Two helices on CsgG: a case study in interface design

The target is the curli production assembly/transport component CsgG, from an unclassified member of the Elusimicrobiota. CsgG forms the outer-membrane channel through which curli subunits are secreted. The binder is a small protein of two helices joined by a short loop. Nothing here was measured: the structures, and every verdict on binding, are the output of a structure prediction model.

Target sequence: MRINKLSLLFALAFAVFFSSCATQTLVLKQGYDFSKVKRVAVLPFSGDIYSNSGQMVSEIFMKHLLGAGYNVVERNELDAIMKEYNLSKSGLMNPEQIKQLKLSGVDALVAGSITKDTPEMNLFENGYPRFVAAQAGITCRMIDVETGELLWAGSDTYDGMTQQTAFDYLAESIVRQLVRDIRNAKKIE

Starting design: DPREEVRRALRYMAEDFRAFLAFVRENATSREDARDYAGDFFRFLSGRLRRARREFIEARRALLRE

Predicted complex (target, then binder):
């Protein structure tokens, strides 16, 4: 097999494409003390107008954040806050709404958007039955409730056998990347 | 931790396989249907294995920097 510089460059570009299939860190606030983030609220994710996936994704994130050691605002408490202040589940909170979360003892807000939400399908192509996996994509942000600063952001996509398993994998991948980024930032200090 | 990445990959692949078996039971009307679905599932699984391999390599690389 012959390998030249053009083939090597193409292989490197291909490898970069596959690297972007893992959780990608978009923002990490330098010099921030993440140890002060203990209690978090997860908002319904915004995005796909064809489904109620935003609430489902928020619940999956709550599960993984709880497993990562965060104190997570209970759904009933978050729902009460959202209803009382008329917070939109499809929009970002303004500074005044963020201040209400601070009064409830929340250190950081976890929110984001669904960038891909295609359910699994049973199709027929040219008379042959086909299975098509579910496709999911998420962009996630962590925001300091006291200052409104963007602390961390990441994105990922994943194909799963079902919509549920696809989003479960994504949320876990994103939370794991958040934890790794925080750990790595601490080592540099 | 590379060991955690392997455990995670195995967990999600087991969940996907269980979901696939349920899909076949609900949708296949013949053994030929099941073979066609299995072909599609194995193509899907190869993509999953490629991602799992990248995650394992990245975890090992991070560990060696410690």
């Amino acid at each position: 097999m012959r390998i030249n510089k053009l083939s090597l460059l193409f292989a490197l570009a291909f490898a970069v494409f596959f690297s972007s299939c893992a959780t990608q860190t978009l923002v990490l606030k330098q010099g921030y003390d993440f140890s002060k983030v203990k209690r978090v609220a997860v908002l319904p994710f915004s995005g796909d107008i064809y489904s109620n996936s935003g609430q489902m994704v928020s619940e999956i994130f709550m599960k993984h954040l709880l497993g990562a050691g965060y104190n997570v605002v209970e759904r009933n408490e978050l729902d009460a806050i959202m209803k009382e202040y008329n917070l939109s589940k499809s929009g970002l909170m303004n500074p005044e709404q963020i201040k209400q979360l601070k009064l409830s003892g929340v250190d950081a807000l976890v929110a984001g958007s669904i960038t891909k939400d295609t359910p699994e399908m049973n199709l027929f192509e040219n008379g042959y039955p086909r299975f098509v996996a579910a496709q999911a994509g998420i962009t996630c942000r962590m925001i300091d409730v006291e200052t409104g600063e963007l602390l961390w952001a990441g994105s990922d996509t994943y194909d799963g056998m079902t919509q549920q398993t696809a989003f479960d994998y994504l949320a876990e991948s994103i939370v794991r990347q958040l934890v790794r980024d925080i750990r790595n930032a601490k080592k540099i200090e | 931790d590379p060991r955690e990445e392997v455990r995670r990959a195995l967990r999600y692949m087991a969940e996907d396989f269980r979901a696939f078996l349920a899909f076949v039971r609900e949708n296949a009307t013949s053994r030929e249907d099941a073979r066609d679905y299995a072909g599609d599932f194995f193509r899907f699984l190869s993509g999953r294995l490629r991602r799992a391999r990248r995650e394992f390599i990245e975890a090992r690389r991070a560990l060696l920097r410690e």

In the starting model, helix 1 of the binder runs along a target helix. Its E5 forms a salt bridge with the target's R176, R8 and R11 pair with E172, and Y12 hydrogen-bonds to D168 and E172. Further along, A19, F20 and F23 rest against the target's M161, and N27 hydrogen-bonds to N122. Helix 2 covers mostly strand residues: D40 pairs with R130, Y37 lies over P129 and R130, and R51 forms a salt bridge with D156 beside Y158. This design is the first incumbent, the running best against which each trial is judged.

1. Trial 1 brings the mutations E5D in helix 1 and R43K in helix 2, and the pair is expected to be a weaker binder; the starting design remains the incumbent. Both replacements keep their charge. D5 still forms the salt bridge with the target's R176, and K43, like R43, sits near the target's R130, positive facing positive. Aspartate is shorter than glutamate, which may strain the reach to R176, but the contacts themselves show no clear cause.

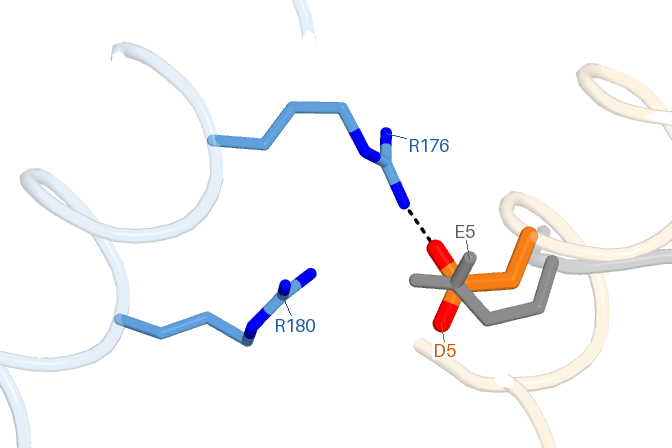
E5D in close-up, with the old side chain in gray, the new one in orange and the target's R176 and R180 in blue. Dashes in these pictures mark polar contacts in a single prediction; the text goes by what most predictions agree on, which may be fewer bonds.

2. Trial 2 combines D36H and R43I, both in helix 2. The result is a predicted gain, and the double mutant becomes the incumbent. D36 only grazes the target's Y128 and P129, whereas H36 lies firmly against both. I43 touches nothing steadily, but the positive charge near the target's R130 is gone. The likely reason is that histidine's aromatic ring suits a tyrosine and a proline better than a small charged group does. The trial cannot divide the credit between the two mutations.

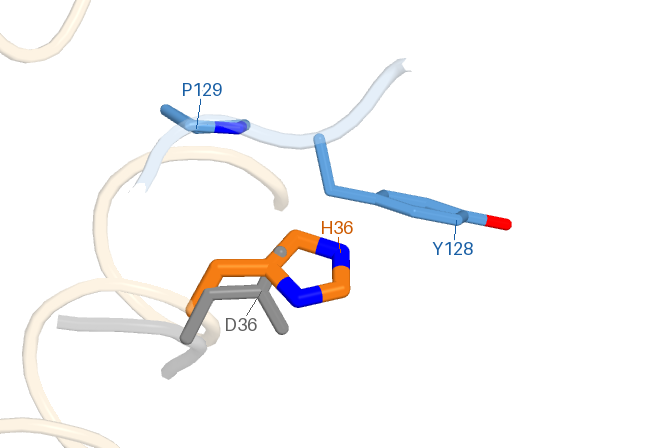
D36H in close-up, beside the target's Y128 and P129.

3. Trial 3 tests A19E and F41L, and a predicted loss follows, so the incumbent stays. A19 in helix 1 and F41 in helix 2 both rest against the target's M161. E19 makes only slight contact there and with T162 and T165, while L41 loses its hold altogether. M161 is greasy, so a charged side chain on one side and a smaller one on the other probably cover it less well. R8 also loses its hydrogen bond to the target's Y169.

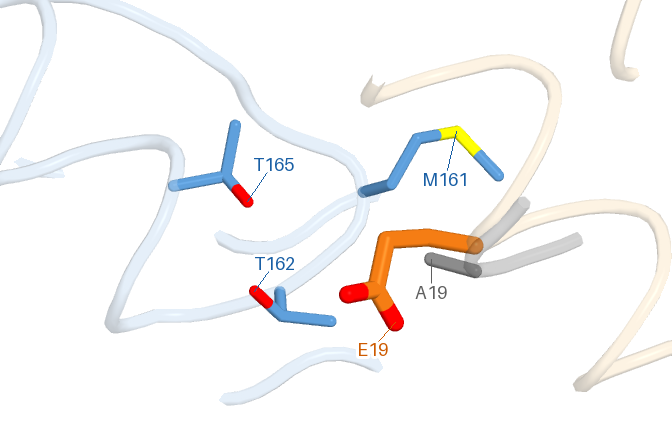
A19E in close-up, beside the target's M161, T162 and T165.

4. Trial 4 joins E15K in helix 1 with R61E and E66Q near the end of the binder. The set is expected to be a stronger binder and is carried forward as the incumbent. E15 sits close to the target's D168, negative near negative; K15 forms a salt bridge with it instead. E61 makes no steady contact, and Q66 gives up a salt bridge with the target's K187. The charge reversal at 15 is the most visible improvement, though the three mutations were not separated.

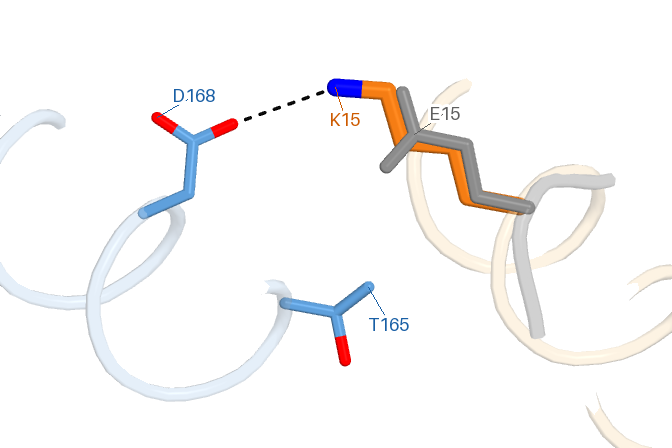
E15K in close-up, beside the target's T165 and D168.

5. Trial 5 carries R11G, D40S and R51K, and it shows a large predicted loss; the incumbent is unchanged. R11 gives up its salt bridge with the target's E172, and G11 touches nothing. S40 keeps a hydrogen bond to the backbone of F131 but loses the salt bridge with R130. K51 retains its salt bridge with D156 and its bonds to the backbone of C21 and T157. The K15 pairing with D168 disappears too. Losing several charge pairs at once plausibly accounts for much of the damage, but no single mutation can be blamed.

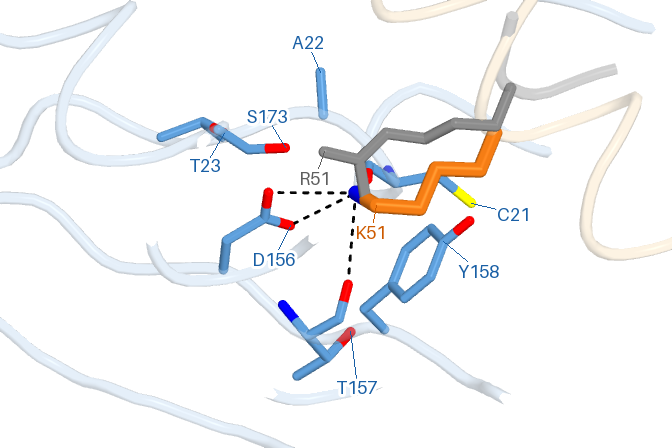
R51K in close-up, beside the target's C21, A22, T23, D156, T157, Y158 and S173.

6. Trial 6 pairs G47K with R51K, both in helix 2. It is expected to be a weaker binder, and the incumbent holds. Position 47 has no steady target contact before or after. K51 keeps its salt bridge with the target's D156 and its bond to the backbone of C21, but drops the one to the backbone of T157 and its contact with A22. Elsewhere, R8 loses a hydrogen bond to the backbone of Y169. The thinner set of contacts at 51 may contribute; what G47K does is unclear.

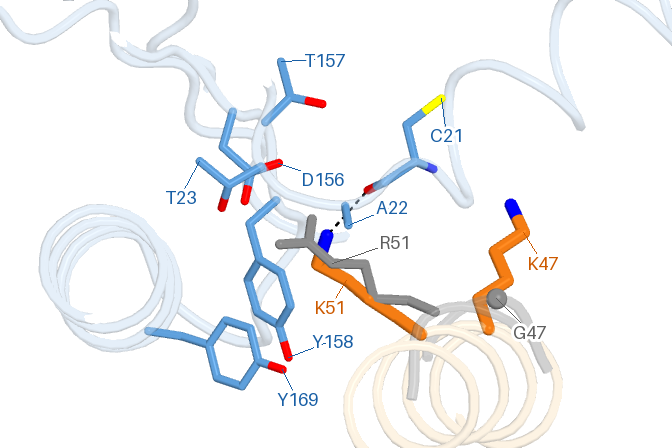
R51K and G47K in close-up, beside the target's C21, A22, T23, D156, T157, Y158 and Y169.

7. Trial 7 makes one mutation, E55L in helix 2, and the predicted loss is large; the incumbent is kept. E55 hydrogen-bonds to the target's Y169. L55 lies against A22 instead, and the whole binder shifts in the model. R51 loses its contact with A22, and Y37 its contact with F131. Leucine's side chain cannot form hydrogen bonds, so the link to Y169 has no replacement. Because the mutation is alone, the loss belongs to it.

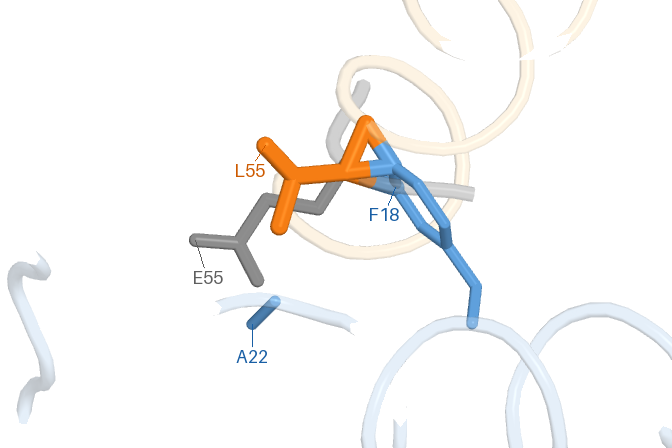
E55L in close-up, with the old binder laid onto the new pose, beside the target's F18 and A22.

8. Trial 8 also makes a single change, Y12R in helix 1, and here the model predicts a gain; Y12R enters the incumbent. Y12 hydrogen-bonds to the target's D168 and E172 and rests against both and Y169. R12 leaves D168 but forms a salt bridge with E172, hydrogen bonds to Y158 and S173, and another to the backbone of Y169. R8 loses its contacts with Y169 in the exchange. Arginine's positive charge probably suits the acidic E172 better than tyrosine's neutral side chain.

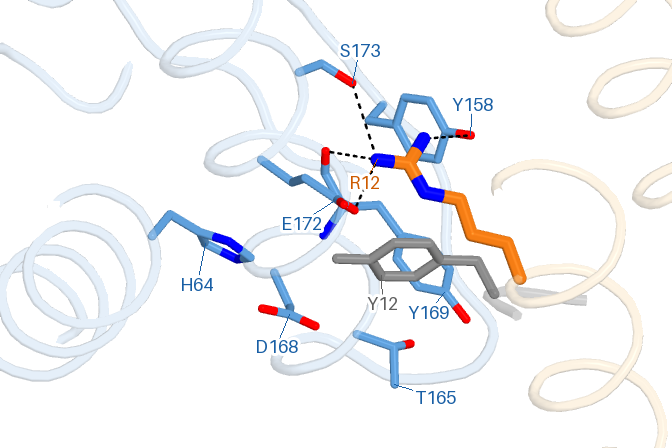
Y12R in close-up, beside the target's H64, Y158, T165, D168, Y169, E172 and S173.

9. Trial 9 returns to helix 2 with R51K alone. Predicted binding is essentially unchanged, and the incumbent stays in place. K51 keeps the salt bridge with the target's D156, the bond to the backbone of T157 and the contact with Y158. It loses A22 but gains a bond to the backbone of C21, while its own backbone bonds to S20. Lysine carries the same charge as arginine, which probably explains the near balance. In this background, at least, R51K does little harm by itself.

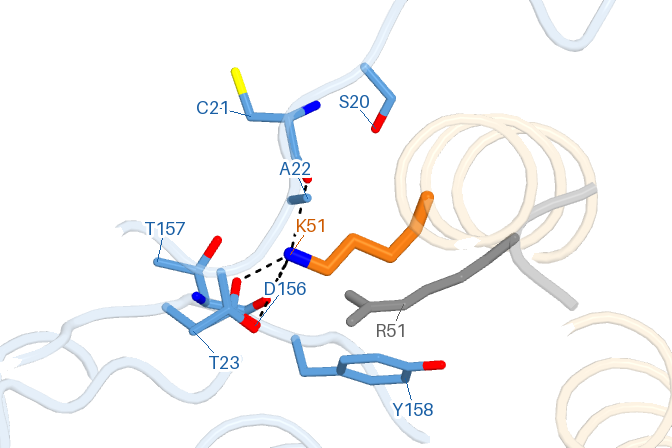
R51K in close-up, beside the target's S20, C21, A22, T23, D156, T157 and Y158.

10. Trial 10 combines D16E in helix 1 with E32N and H36S in helix 2; the outcome is a predicted loss, and the incumbent remains. E16 actually reaches more of the target, including T165 and the backbone of M161, though it loses the hydrogen bond to Y169. N32 loses a slight touch on Y128. S36 bonds to the backbone of P129 but no longer covers Y128, plausibly because serine is small and has no ring. E5 also loses a salt bridge with R180.

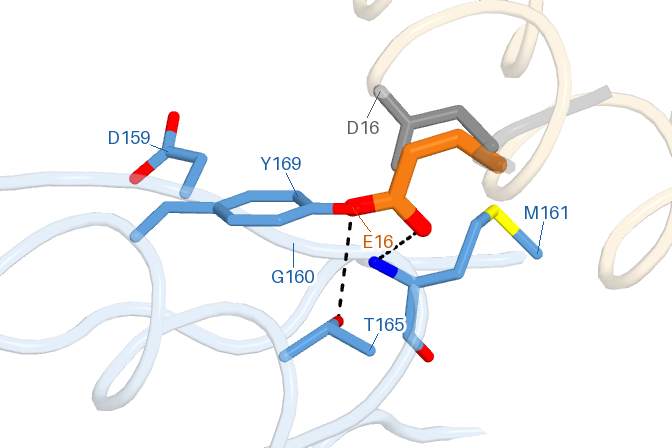
D16E in close-up, beside the target's D159, G160, M161, T165 and Y169.

11. Trial 11 holds F23N in helix 1 and D33M at the start of helix 2. The model sees no real change, so the incumbent is retained. F23 rests against the target's N122 and F131; N23 keeps F131 and hydrogen-bonds to N122. M33 lies against P129 just as D33 does. Y37, however, loses its own bond to N122. A polar asparagine can plausibly repay in hydrogen bonding what it gives up in greasy surface, leaving the sum level.

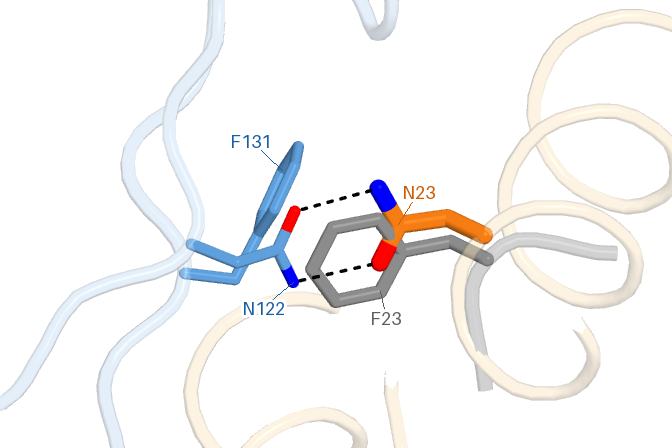
F23N in close-up, beside the target's N122 and F131.

12. Trial 12 sets H36N beside R51Q, both in helix 2, and is expected to be a weaker binder than the incumbent, which stands. N36 scarcely meets the target's Y128 and P129. Q51 still touches Y158 but loses the salt bridge with D156 and the bond to the backbone of T157. Glutamine is neutral, so it cannot pair with D156 as arginine does. R54 takes up that salt bridge, and R8 gains one with E172, yet neither appears to make up the difference.

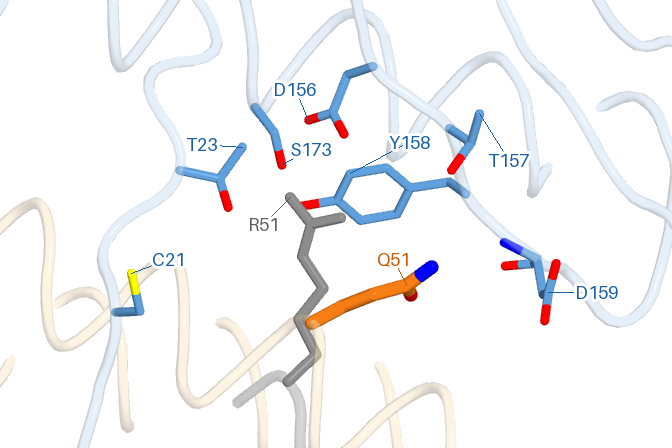
R51Q in close-up, beside the target's C21, T23, D156, T157, Y158, D159 and S173.

13. Trial 13 introduces K15R in helix 1 and A62E in helix 2. A predicted gain results, and both mutations join the incumbent. By now K15 only skims the target's T165 and Y169. R15 rests against both and forms a salt bridge with D168. E62 gains a hydrogen bond to N184, where A62 has no steady contact. Arginine's larger charged group probably lets it serve D168 and its neighbors together. The share owed to each mutation is unknown.

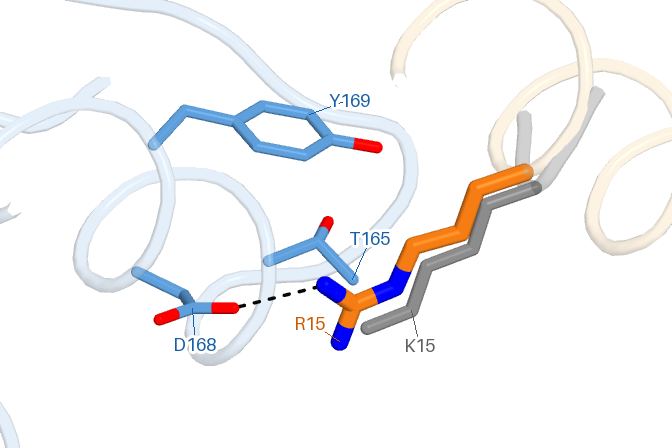
K15R in close-up, beside the target's T165, D168 and Y169.

14. Trial 14 contains R15E, H36D and E62A, and the trio brings a predicted loss; the incumbent is unchanged. E15 keeps a hydrogen bond to the target's Y169 but not the salt bridge with D168, since both are now acidic. D36 makes only faint contact with Y128 and P129, and A62 loses its bond to N184. New salt bridges from E4 to R176 and from R8 to E172 do not seem to compensate. Any of the three mutations could be responsible.

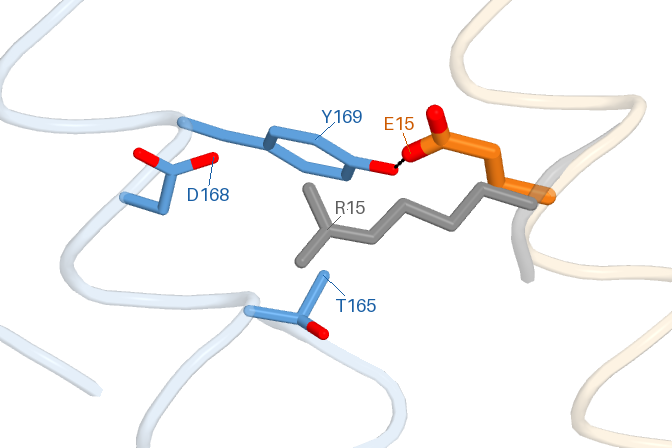
R15E in close-up, beside the target's T165, D168 and Y169.

15. Trial 15 unites N27Q in helix 1 with R51D and E55I in helix 2, and it is expected to be a far weaker binder; the incumbent remains. The model no longer places the binder reliably, so contacts for the new residues cannot be read. In the incumbent, N27 bonds to the target's N122 and R51 pairs with D156, while E55 has no steady contact. An aspartate at 51 would put negative charge near D156, a plausible source of trouble, but the set does not isolate it.

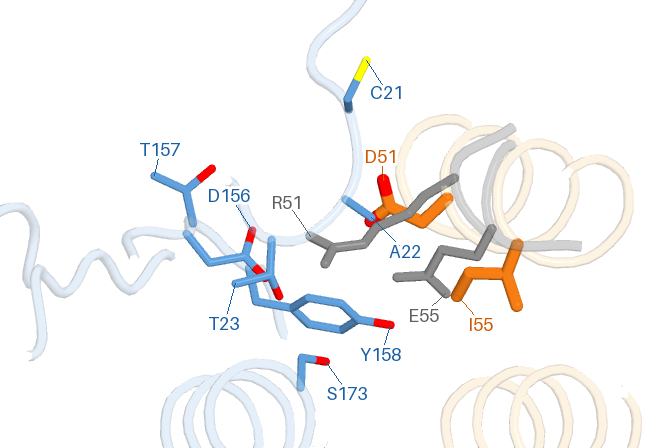
R51D and E55I in close-up, with the variant laid onto the earlier design's pose, beside the target's C21, A22, T23, D156, T157, Y158 and S173.

16. Trial 16 couples F23M in helix 1 with R51H in helix 2. The predicted loss is large, and the incumbent is kept. M23 holds the target's F131 but leaves N122. H51 keeps Y158 and the bond to the backbone of T157, yet loses the salt bridge with D156. R12 also drops several contacts, including its hydrogen bond to S173. Histidine is usually neutral, so it is a poorer partner for D156, though this alone may not explain so large a fall.

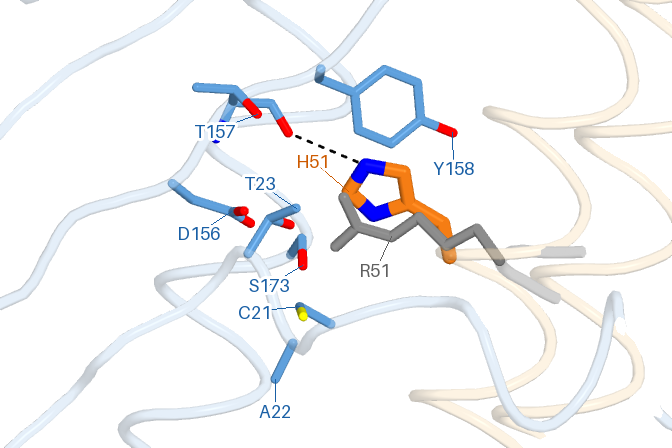
R51H in close-up, beside the target's C21, A22, T23, D156, T157, Y158 and S173.

17. Trial 17 places E5N and R12K together in helix 1, and the model predicts a loss; the incumbent holds. N5 keeps a hydrogen bond to the target's R176 but loses the salt bridges with R176 and R180, as a neutral side chain must. K12 keeps the salt bridge with E172 but loses its hydrogen bonds to Y158 and S173. Lysine has fewer groups for hydrogen bonding than arginine, which may matter here. The two effects remain tangled.

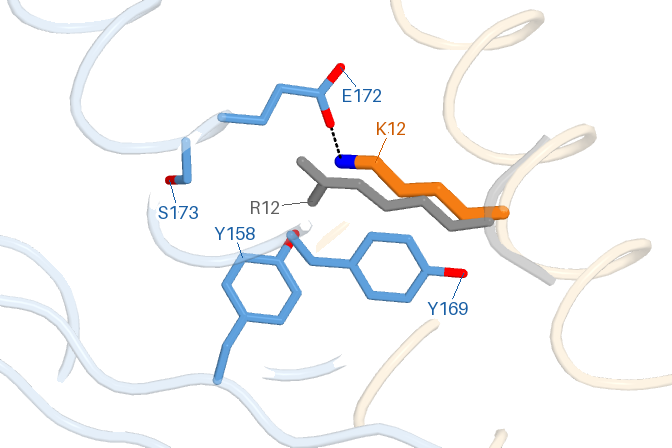
R12K in close-up, beside the target's Y158, Y169, E172 and S173.

18. Trial 18 puts D16E and R25E into helix 1, and is expected to be a weaker binder; the incumbent is not replaced. E16 keeps its contacts with the target's M161 and Y169 and adds a bond to the backbone of M161. Position 25 touches nothing steadily in either form. E62 even gains a salt bridge with R183, while R12 loses its bond to S173. These contacts do not explain the verdict.

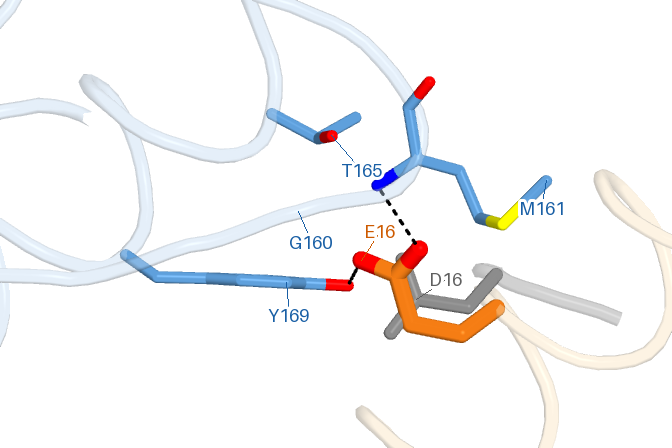
D16E in close-up, beside the target's G160, M161, T165 and Y169.

The best design overall is the incumbent set in trial 13. It carries Y12R, E15R, D36H, R43I, R61E, A62E and E66Q relative to the start, and is predicted to be a far stronger binder, with a confidently modelled interface.

Final design: DPREEVRRALRRMARDFRAFLAFVRENATSREDARHYAGDFFIFLSGRLRRARREFIEAREELLRQ

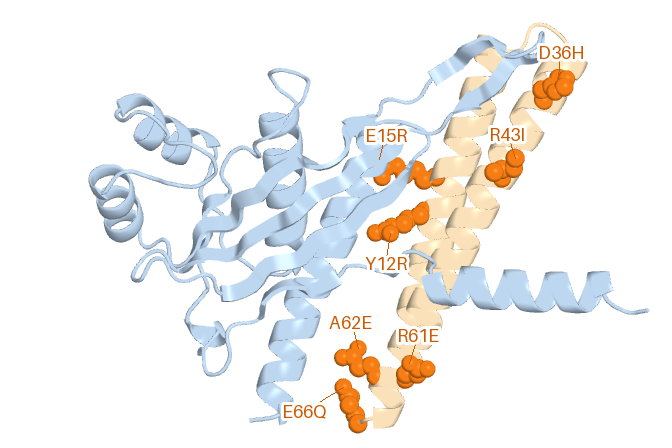
The whole final complex, with the target in pale blue, the binder in pale orange and the side chains that differ from the start as orange spheres.

What this target wants from a binder

The predictions favor matching charge along the target's helix. Arginine at 12 suits E172 and its neighbors, with Y12R a gain on its own. A positive residue at 15 suits D168, and arginine looks best, although every trial there included other mutations. Glutamate at 5 faces R176 and R180; both replacements came in losing pairs.

On helix 2, the predictions favor histidine at 36, against Y128 and P129; serine, asparagine and aspartate all appeared in losing sets. Position 51 wants a positive charge for D156. Lysine alone matches arginine, while glutamine, histidine and aspartate came only in losing combinations. D40, which pairs with R130, also seems worth keeping, on thinner evidence.

Around M161, small or greasy residues at 19, 20 and 41 fit the surface. Position 23 tolerates asparagine beside N122 and F131, while methionine there remains unresolved.

The clearest thing to avoid is leucine at 55, a large predicted loss by itself. The predictions also speak against acidic residues facing D168 or D156, and give no support for lengthening D16 to glutamate, though neither point was tested in isolation.